How does a binder grip a surface where oily and charged side chains lie side by side? The target, a VapC family toxin from a type II toxin-antitoxin system of Salinibacter, offers aromatic and aliphatic patches bordered by glutamates and arginines. A partner must cover the nonpolar parts without stranding charges away from water.

Target sequence: MNALFVDAQFWIARFHPGDQWHDRAREVEATVEGRPMVTSEAVLVEFLNFFSTFRPAIRREAAHVAAEVHEASAIDVVESSSQLFWQAHRLYRQRLDKTYSMVDCMSMVIMRDRDIQEVLTNDDHFAQEGFTILLGDDNLE

The starting design is a helical minibinder of 85 residues: RRSAARLFRRFARRFNLLFKDEELWERYSRRERRRMERILDRYDEALADADDDDDLDDADDAFFEALEDFLNDFRRRNGLRPRRR

Backbone model:
């Protein structure tokens, strides 16, 4: 069974009930139940940063999610490293005509290195690099 | 490998309760705000006293039960149907 990469947009959409993609994230999560999941510390940093301006109880729960994701046997969290940073930095410089974030570039490097083709996100940047996004529009191929 | 479905369901439910509390905060009476602050204080105490993962899980369970009960009480005050646990 092929692994999925999980982007910050998915983590946020799945847990924030006010996110416009919340219901779609729930639907898609059900369709991929049982598949191995890969994410990264950089993605979890984005997740935590998103919740940084919320009330303390919500911030505390976001921290619990990040810790549980990092400890879960079903989810592989790729650790940050200088090697990953500089590989992603090279991609960032090679795509100056795109609006890729550094975290996008790190995720793309991880996906390439692990031969992962599918990502739980609505971010079209991954599709621009030839990956399959799972929270895209209804016209899935 | 085990699916992540249990993790998603548990935290999605907890986030729903927390976000409802946040949405309603400005509508709480002064008494309701004090009650919620006491619930949060008890949670902080239980977390500080926890010695292992079972204690942390128990603290979370007690907190989210109290939060759900509080929100149901708030809904009754406003003539709304309580949510199921």
């Amino acid at each position: 069974m092929n692994a999925l990469f999980v982007d910050a947009q998915f983590w946020i959409a799945r847990f924030h009930p006010g996110d416009q993609w919340h219901d779609r994230a729930r639907e898609v999560e059900a369709t991929v139940e049982g598949r191995p999941m890969v994410t990264s510390e950089a993605v979890l940093v984005e997740f935590l940063n998103f919740f940084s301006t919320f009330r303390p109880a919500i911030r505390r729960e976001a921290a619990h999610v990040a810790a549980e994701v990092h400890e879960a046997s079903a989810i592989d969290v790729v650790e940050s490293s200088s090697q990953l940073f500089w590989q992603a930095h090279r991609l960032y410089r090679q795509r100056l005509d795109k609006t890729y974030s550094m975290v996008d570039c790190m995720s793309m490097v991880i996906m390439r290195d692990r031969d992962i083709q599918e990502v739980l996100t609505n971010d079209d940047h991954f599709a621009q690099e030839g990956f399959t996004i799972l929270l895209g529009d209804d016209n899935l191929e | 490998r085990r699916s992540a479905a249990r993790l998603f369901r548990r935290f999605a439910r907890r986030f729903n309760l927390l976000f409802k509390d946040e949405e309603l905060w400005e509508r709480y009476s002064r008494r309701e705000r004090r009650r919620m602050e006491r619930i949060l204080d008890r949670y902080d105490e239980a977390l500080a006293d926890a010695d292992d993962d079972d204690d942390l899980d128990d603290a979370d369970d007690a907190f989210f039960e109290a939060l759900e009960d509080f929100l149901n009480d708030f809904r009754r005050r406003n003539g709304l149907r309580p949510r199921r646990r």

Every structure and binding effect described here is inferred by computation, not observed in an experiment. Each step makes substitutions in the binder and is compared with the baseline, the best design so far.

## Step 1: Positions 8 and 11

What happens when the binder's first helix takes phenylalanine 8 to tyrosine and phenylalanine 11 to tyrosine?

Result: Computed binding goes down, and no reliable bound structure emerges. In the baseline, Phe8 lies against target Phe10, Trp11, Phe15 and Met37, while Phe11 covers target Phe15 and Val65. Hydroxyls may be costly to bury there, though the two effects cannot be separated.

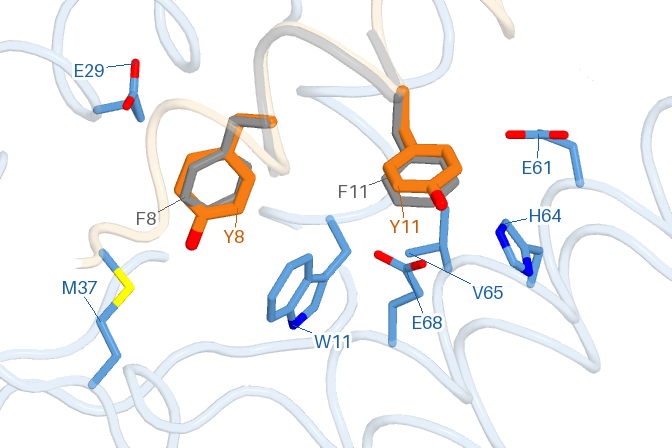
Phenylalanines 8 and 11 to tyrosine near target Trp11, Met37 and Val65, with old side chains gray, new ones orange and target residues blue. In every panel, a dashed line is a polar contact in that particular model; a bond that most other predictions lack is treated as absent in the text.

## Step 2: Positions 8, 12, 22 and 44

What about phenylalanine 8 to asparagine, alanine 12 to glutamate, glutamate 22 to arginine and aspartate 44 to glutamine?

Result: The predicted loss is large, with no trustworthy placement of the binder. Asn8 removes a ring from the aromatic patch, Arg22 puts positive charge where the baseline meets target Arg55, and Gln44 cannot keep the salt bridge to target Arg60. Any could contribute.

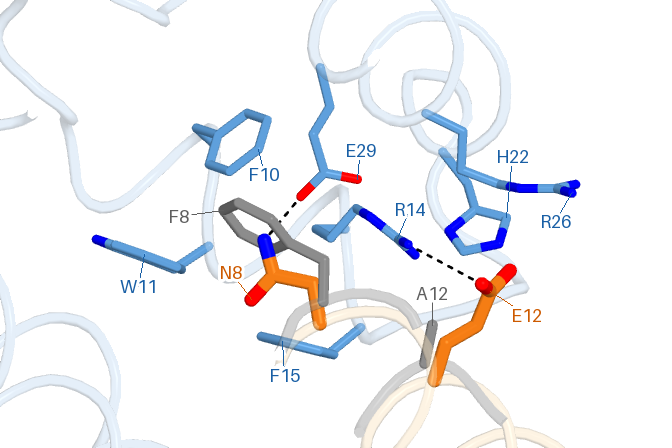
Phenylalanine 8 to asparagine and alanine 12 to glutamate, with target Trp11, Arg14 and Phe15.

## Step 3: Positions 3 and 8

How does serine 3 to alanine fare alongside phenylalanine 8 to tyrosine?

Result: The pair is expected to reduce affinity. Ser3 only grazes the target, and Ala3 has no stable contact. Tyr8 keeps target Phe10, Trp11, Glu29 and Met37 but leaves Arg14 and Phe15, while binder Arg14 loses its salt bridge to target Glu61. The tyrosine is the likelier cause, perhaps by shifting the helix.

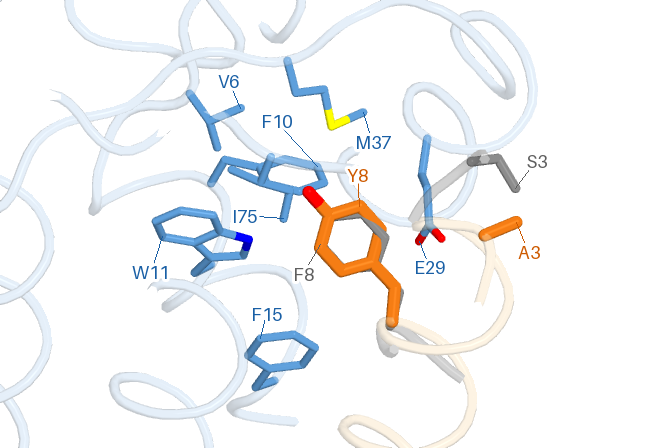
Phenylalanine 8 to tyrosine and serine 3 to alanine, with target Phe10, Trp11 and Met37.

## Step 4: Positions 11, 12, 44 and 60

What follows from phenylalanine 11 to tyrosine, alanine 12 to lysine, aspartate 44 to tyrosine and aspartate 60 to glutamate?

Result: A predicted loss. Tyr11 keeps its packing and adds a hydrogen bond to target His64, and Glu60 makes no lasting contact. However, Lys12 approaches the like-charged target Arg26, and Tyr44 trades the salt bridge to target Arg60 for packing and a hydrogen bond to target Glu61. Poorer charge matching may outweigh the additions.

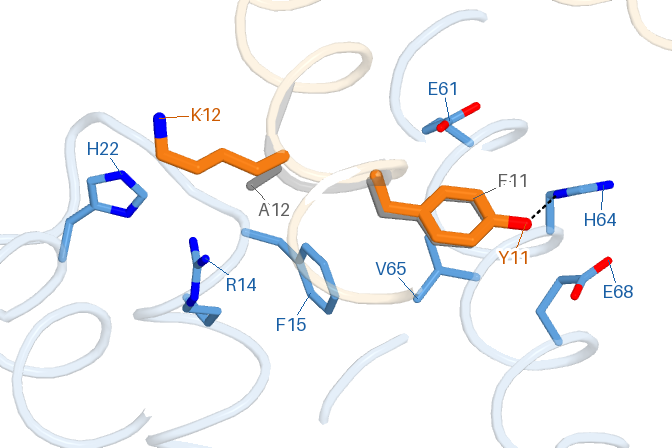
Phenylalanine 11 to tyrosine and alanine 12 to lysine, with target Arg14, Phe15 and His64.

## Step 5: Position 12

What does alanine 12 to serine do alone?

Result: Computed binding is essentially unchanged, so the baseline stays. Ala12 merely brushes target Arg14 and Phe15, whereas Ser12 hydrogen bonds to that arginine. At the edge of an interface, such a bond may just replace one with water.

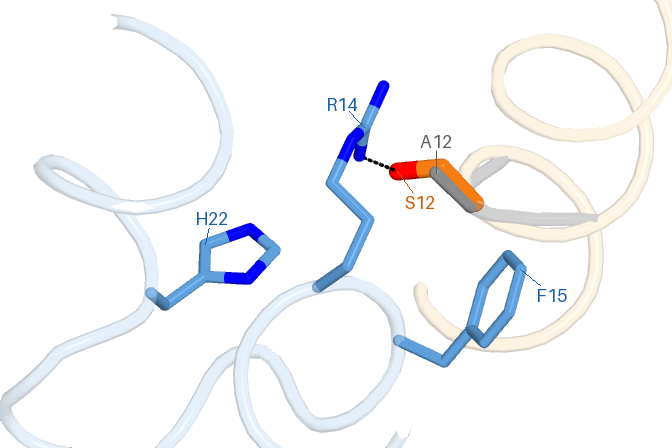
Alanine 12 to serine, with target Arg14, Phe15 and His22.

## Step 6: Positions 2, 8, 40 and 44

Where do arginine 2 to lysine, phenylalanine 8 to lysine, leucine 40 to arginine and aspartate 44 to valine lead?

Result: Computed binding falls sharply, and the complex cannot be modelled with confidence. Positions 2 and 40 have little contact to lose. More plausibly, Lys8 brings charge into the aromatic patch while Val44 abandons the salt bridge to target Arg60.

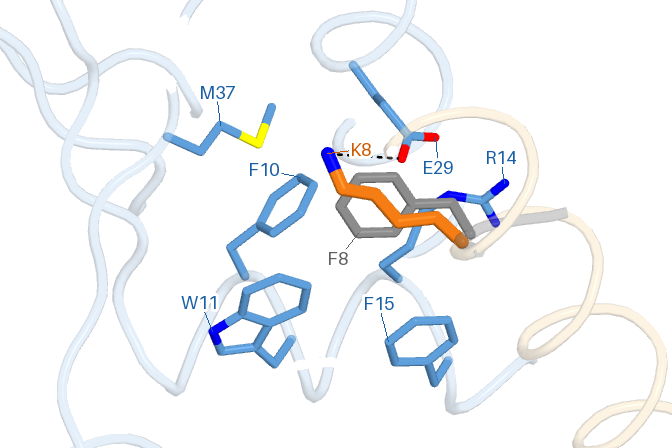
Phenylalanine 8 to lysine, with target Phe10, Trp11, Phe15 and Met37.

## Step 7: Position 12

And alanine 12 to glutamate by itself?

Result: Predicted affinity holds about level, and the substitution is not kept. Glu12 forms salt bridges with target Arg14 and Arg26, while nearby packing reshuffles. The cost of taking water from these charges may cancel their attraction.

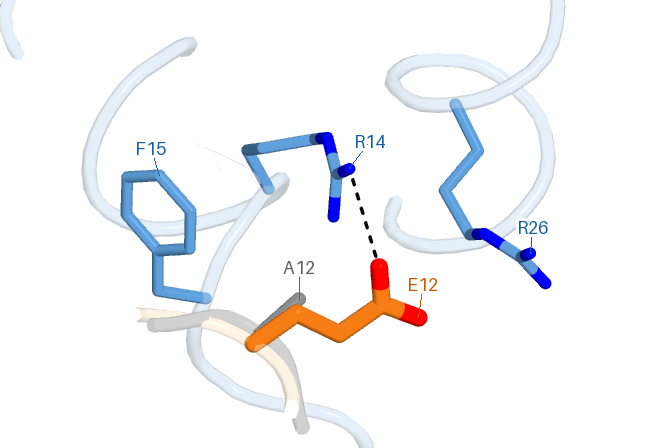
Alanine 12 to glutamate, with target Arg14, Phe15 and Arg26.

## Step 8: Positions 11, 14, 19 and 43

What comes of phenylalanine 11 to leucine, arginine 14 to phenylalanine, phenylalanine 19 to methionine and tyrosine 43 to valine?

Result: The set is expected to reduce affinity greatly, leaving no dependable bound arrangement. Phe14 cannot form the salt bridge to target Glu61. The other substitutions all remove contacting rings, including Phe19, which rests against target Pro17, Phe51, Phe54 and Ile58. Blame cannot be apportioned.

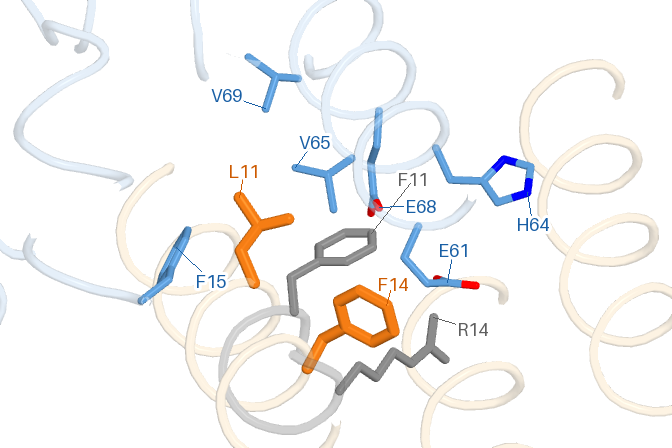
Phenylalanine 11 to leucine and arginine 14 to phenylalanine, with target Phe15, Glu61 and Val65.

## Step 9: Positions 5, 11, 16 and 18

How does the first helix respond to alanine 5 to lysine, phenylalanine 11 to leucine, asparagine 16 to histidine and leucine 18 to alanine?

Result: Computed binding drops, and the binder's placement is uncertain. Ala18 is probably too short to cover target Ala57, Ile58 and Glu61 as leucine does. Leu11 may also fit poorly, but it is never tested alone.

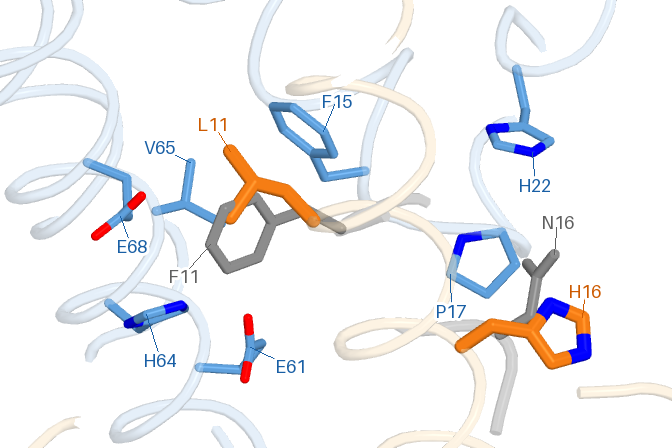
Phenylalanine 11 to leucine and asparagine 16 to histidine, with target Phe15, Pro17 and Val65.

## Step 10: Position 40

In the binder's second helix, what is the effect of leucine 40 to glutamine?

Result: A predicted gain, and Gln40 joins the baseline. Leu40 hardly reaches target Arg55 and Ala57. Gln40 packs against target Ala57 and Arg60 and hydrogen bonds to the latter, suggesting that an amide suits this polar border. Packing along the first helix also shifts.

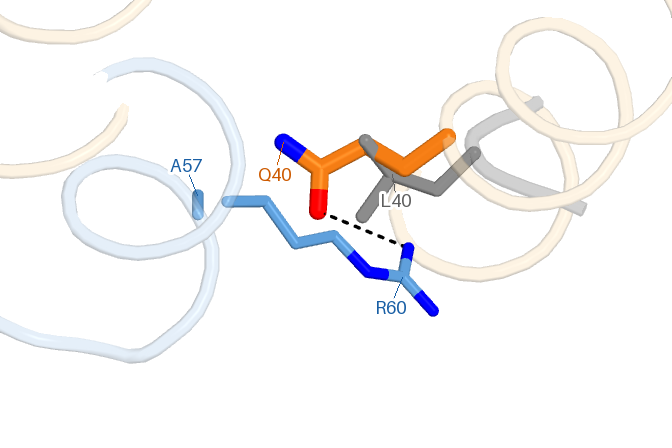
Leucine 40 to glutamine beside target Ala57 and Arg60, with the old binder superimposed on the new pose.

## Step 11: Positions 4 and 11

What do alanine 4 to arginine and phenylalanine 11 to methionine do together?

Result: Computed binding goes up substantially, and both are carried forward. Where Ala4 makes only glancing contact, Arg4 hydrogen bonds to the backbone of target Val32 and Arg35 and packs against Met37 and Ala74. Backbone carbonyls are natural partners for arginine. The flexible Met11 keeps target Phe15, Val65 and Glu68 but releases Val69. Either substitution, or both, may be responsible.

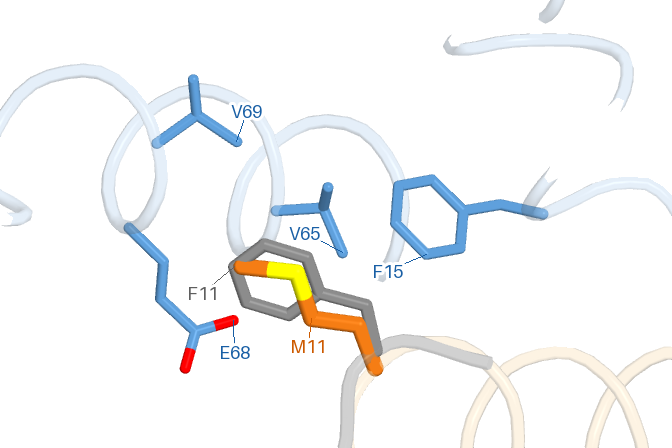
Phenylalanine 11 to methionine, with target Phe15, Val65, Glu68 and Val69.

## Step 12: Position 15

In the first helix, what does phenylalanine 15 to tyrosine bring?

Result: This is expected to reduce affinity steeply. Binder Phe15 occupies a pocket that includes target Phe15, Phe47, Phe51, Ala62 and Val65. Tyr15 hydrogen bonds to target Glu61 and touches Pro17, but loses Phe47, Phe51 and Ala62. The hydroxyl apparently draws the ring out of its nonpolar seat.

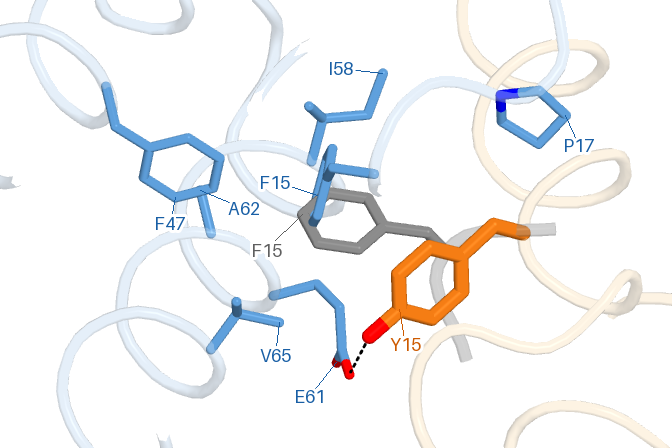
Phenylalanine 15 to tyrosine, with target Phe15, Phe47, Glu61 and Ala62.

## Step 13: Position 11

How does methionine 11 to glutamine compare?

Result: The predicted loss is large. Gln11 still touches target Phe15 and Val65 but no longer Glu68. The two side chains are similar in length, so the likely problem is an amide set against nonpolar surface without a hydrogen-bonding partner.

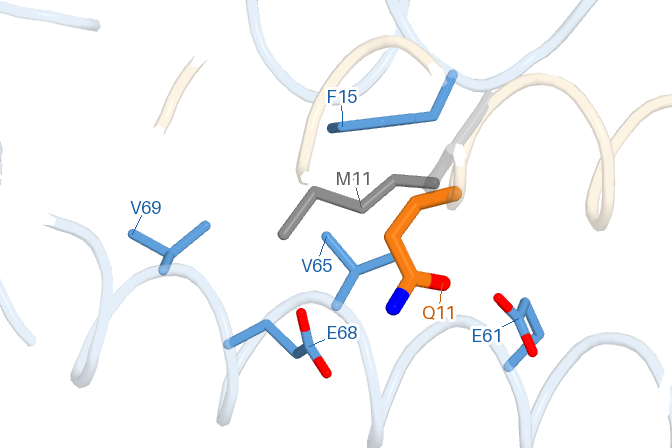
Methionine 11 to glutamine, with target Phe15, Val65 and Glu68.

## Step 14: Positions 15, 22, 25 and 84

What about phenylalanine 15 to methionine, glutamate 22 to aspartate, tryptophan 25 to tyrosine and arginine 84 to glutamate?

Result: The combination is expected to enhance affinity and becomes the baseline. Met15 stays nonpolar and keeps target Phe15, Phe51, Glu61 and Ala62, though not Phe47 or Val65. Asp22 forms a salt bridge with target Arg55, where Glu22 only packs. Tyr25 retains contact with that arginine, and binder Leu18 gains a backbone hydrogen bond to it. Position 84 stays off the interface. Better engagement of Arg55 is a plausible explanation, but no substitution is isolated.

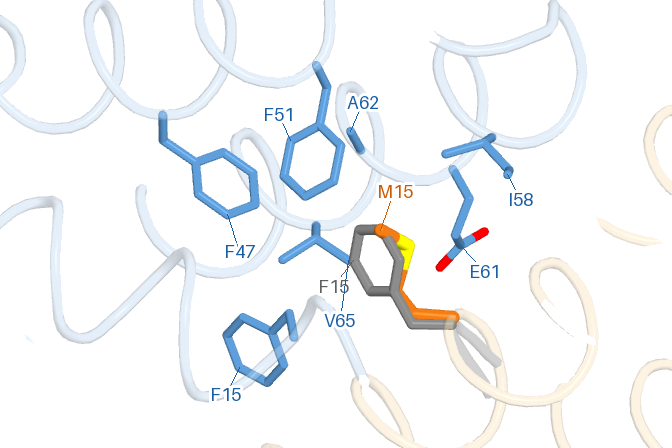
Phenylalanine 15 to methionine, with target Phe15, Phe51 and Ala62.

## Step 15: Positions 14, 22, 40 and 43

What happens with arginine 14 to lysine, aspartate 22 to threonine, glutamine 40 to lysine and tyrosine 43 to histidine?

Result: Computed binding goes down heavily. Lys14 keeps the salt bridge to target Glu61 but lacks arginine's links to Glu68 and His64. Thr22 gives up the salt bridge to target Arg55, and Lys40 and His43 lose stable contact. The polar network thins in several places at once.

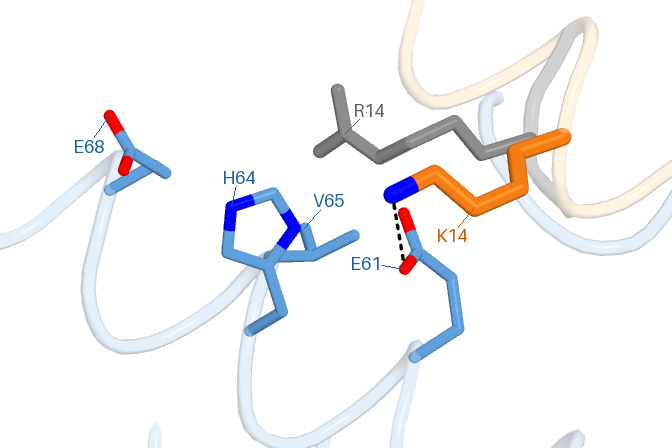
Arginine 14 to lysine, with target Glu61, His64 and Glu68.

## Step 16: Positions 4, 7, 14 and 19

Where do arginine 4 to isoleucine, leucine 7 to valine, arginine 14 to proline and phenylalanine 19 to tyrosine leave the design?

Result: There is a large predicted loss, with no credible bound structure. Ile4 cannot reproduce arginine's hydrogen bonds to the target backbone. Pro14 removes salt bridges and probably distorts the helix, while Tyr19 brings a hydroxyl to a mostly nonpolar patch.

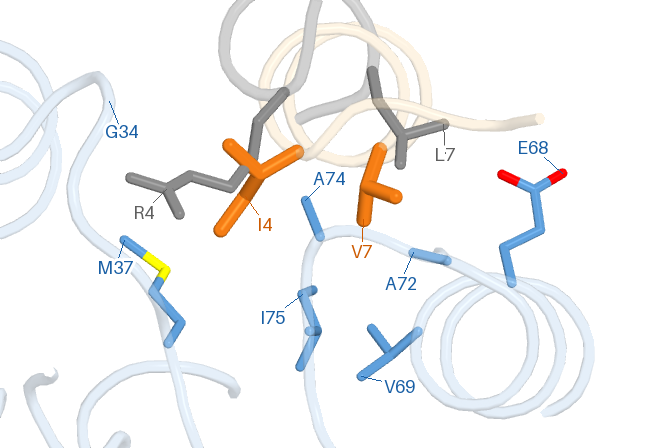
Arginine 4 to isoleucine and leucine 7 to valine, with target Met37, Glu68 and Ala74.

## Step 17: Positions 26 and 56

What follows from glutamate 26 to aspartate in a loop and leucine 56 to phenylalanine in the third helix?

Result: Computed binding declines. Neither original residue holds the target, and Phe56 does not either. Asp26 gains a salt bridge to target Arg55, but binder Leu18 loses its backbone bond to that arginine, and binder Leu18 and Met36 both leave target Ala57. The new pairing may come at their expense.

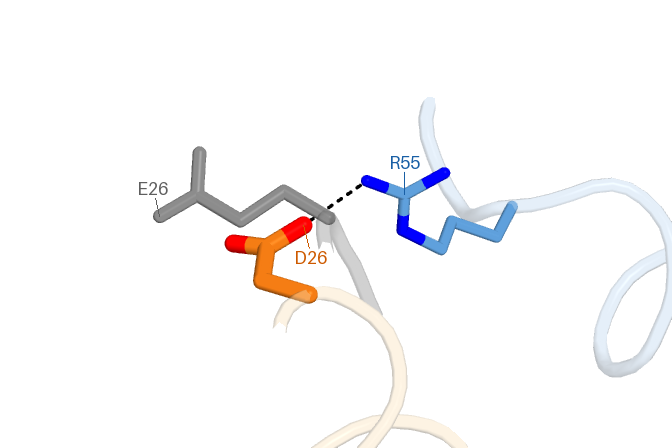
Glutamate 26 to aspartate, with target Arg55.

## Step 18: Positions 36 and 56

And methionine 36 to leucine with leucine 56 to phenylalanine?

Result: These are expected to reduce affinity. Leu36 touches target Ala57 just as methionine does, and Phe56 remains off the interface, so the contacts offer no explanation. Phe56, shared with the previous step, might disturb the binder's own packing.

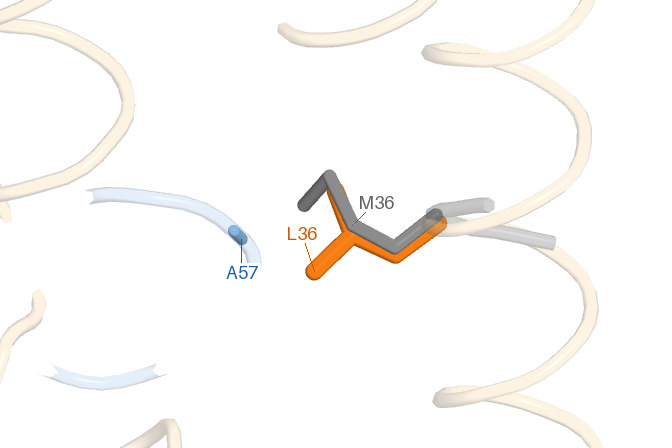
Methionine 36 to leucine, with target Ala57.

## Step 19: Positions 11 and 40

What do methionine 11 to glutamine and glutamine 40 to methionine do as a pair?

Result: Computed binding falls a long way. Gln11 loses target Val65, and Met40 only skims target Ala57 and Arg60, without glutamine's hydrogen bond to the Ala57 backbone. In line with steps 10 and 13, each side chain seems better suited to the other's place.

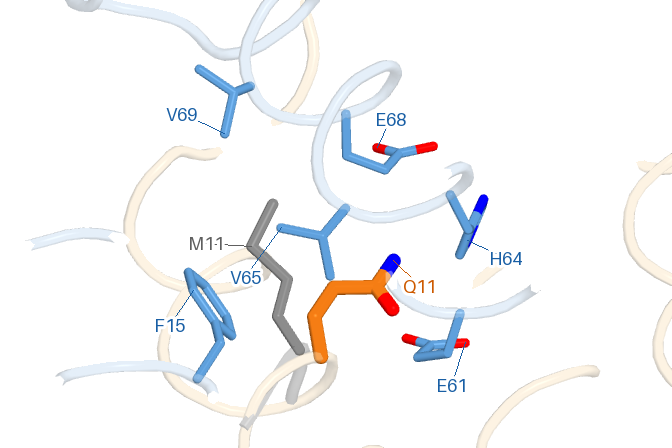
Methionine 11 to glutamine, with target Phe15, Val65 and Glu68.

## What this target wants from a binder

The best design comes from step 14. It carries Arg4, Met11, Met15, Asp22, Tyr25, Gln40 and Glu84, and shows a large predicted gain over the start, with a confidently modelled interface.

Final sequence: RRSRARLFRRMARRMNLLFKDDELYERYSRRERRRMERIQDRYDEALADADDDDDLDDADDAFFEALEDFLNDFRRRNGLRPRER

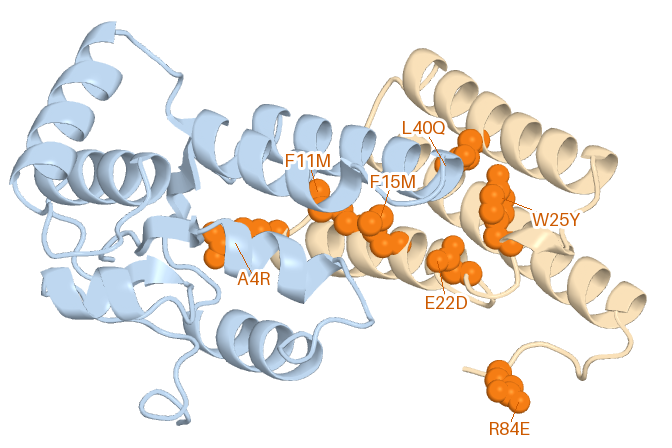
The final complex, with the target pale blue, the binder pale orange and side chains that differ from the start as orange spheres.

The predictions favor a nonpolar face on the binder's first helix. Phe8 covers target Trp11 and Met37, Met11 and Met15 gather around target Phe15, and Leu18 and Phe19 extend the face toward target Ala57, Phe51 and Phe54.

Around this core, they favor polar side chains with specific partners: binder Arg4 for the backbone of target Val32 and Arg35, binder Arg14 for target Glu61 and Glu68, and binder Asp22 for target Arg55. On the second helix, Gln40 meets target Ala57 and Arg60, while Asp41 and Asp44 pair with that arginine. Only the gain from Gln40 is established by a single substitution.

They disfavor glutamine at binder position 11 and tyrosine at 15, and, on evidence from combined substitutions, polar groups at 8 and removal of the bordering charges. Extra hydrogen bonds or salt bridges are no guarantee: at position 12 they leave computed binding unchanged, and at 15 a new bond accompanies a large predicted loss as nonpolar packing gives way.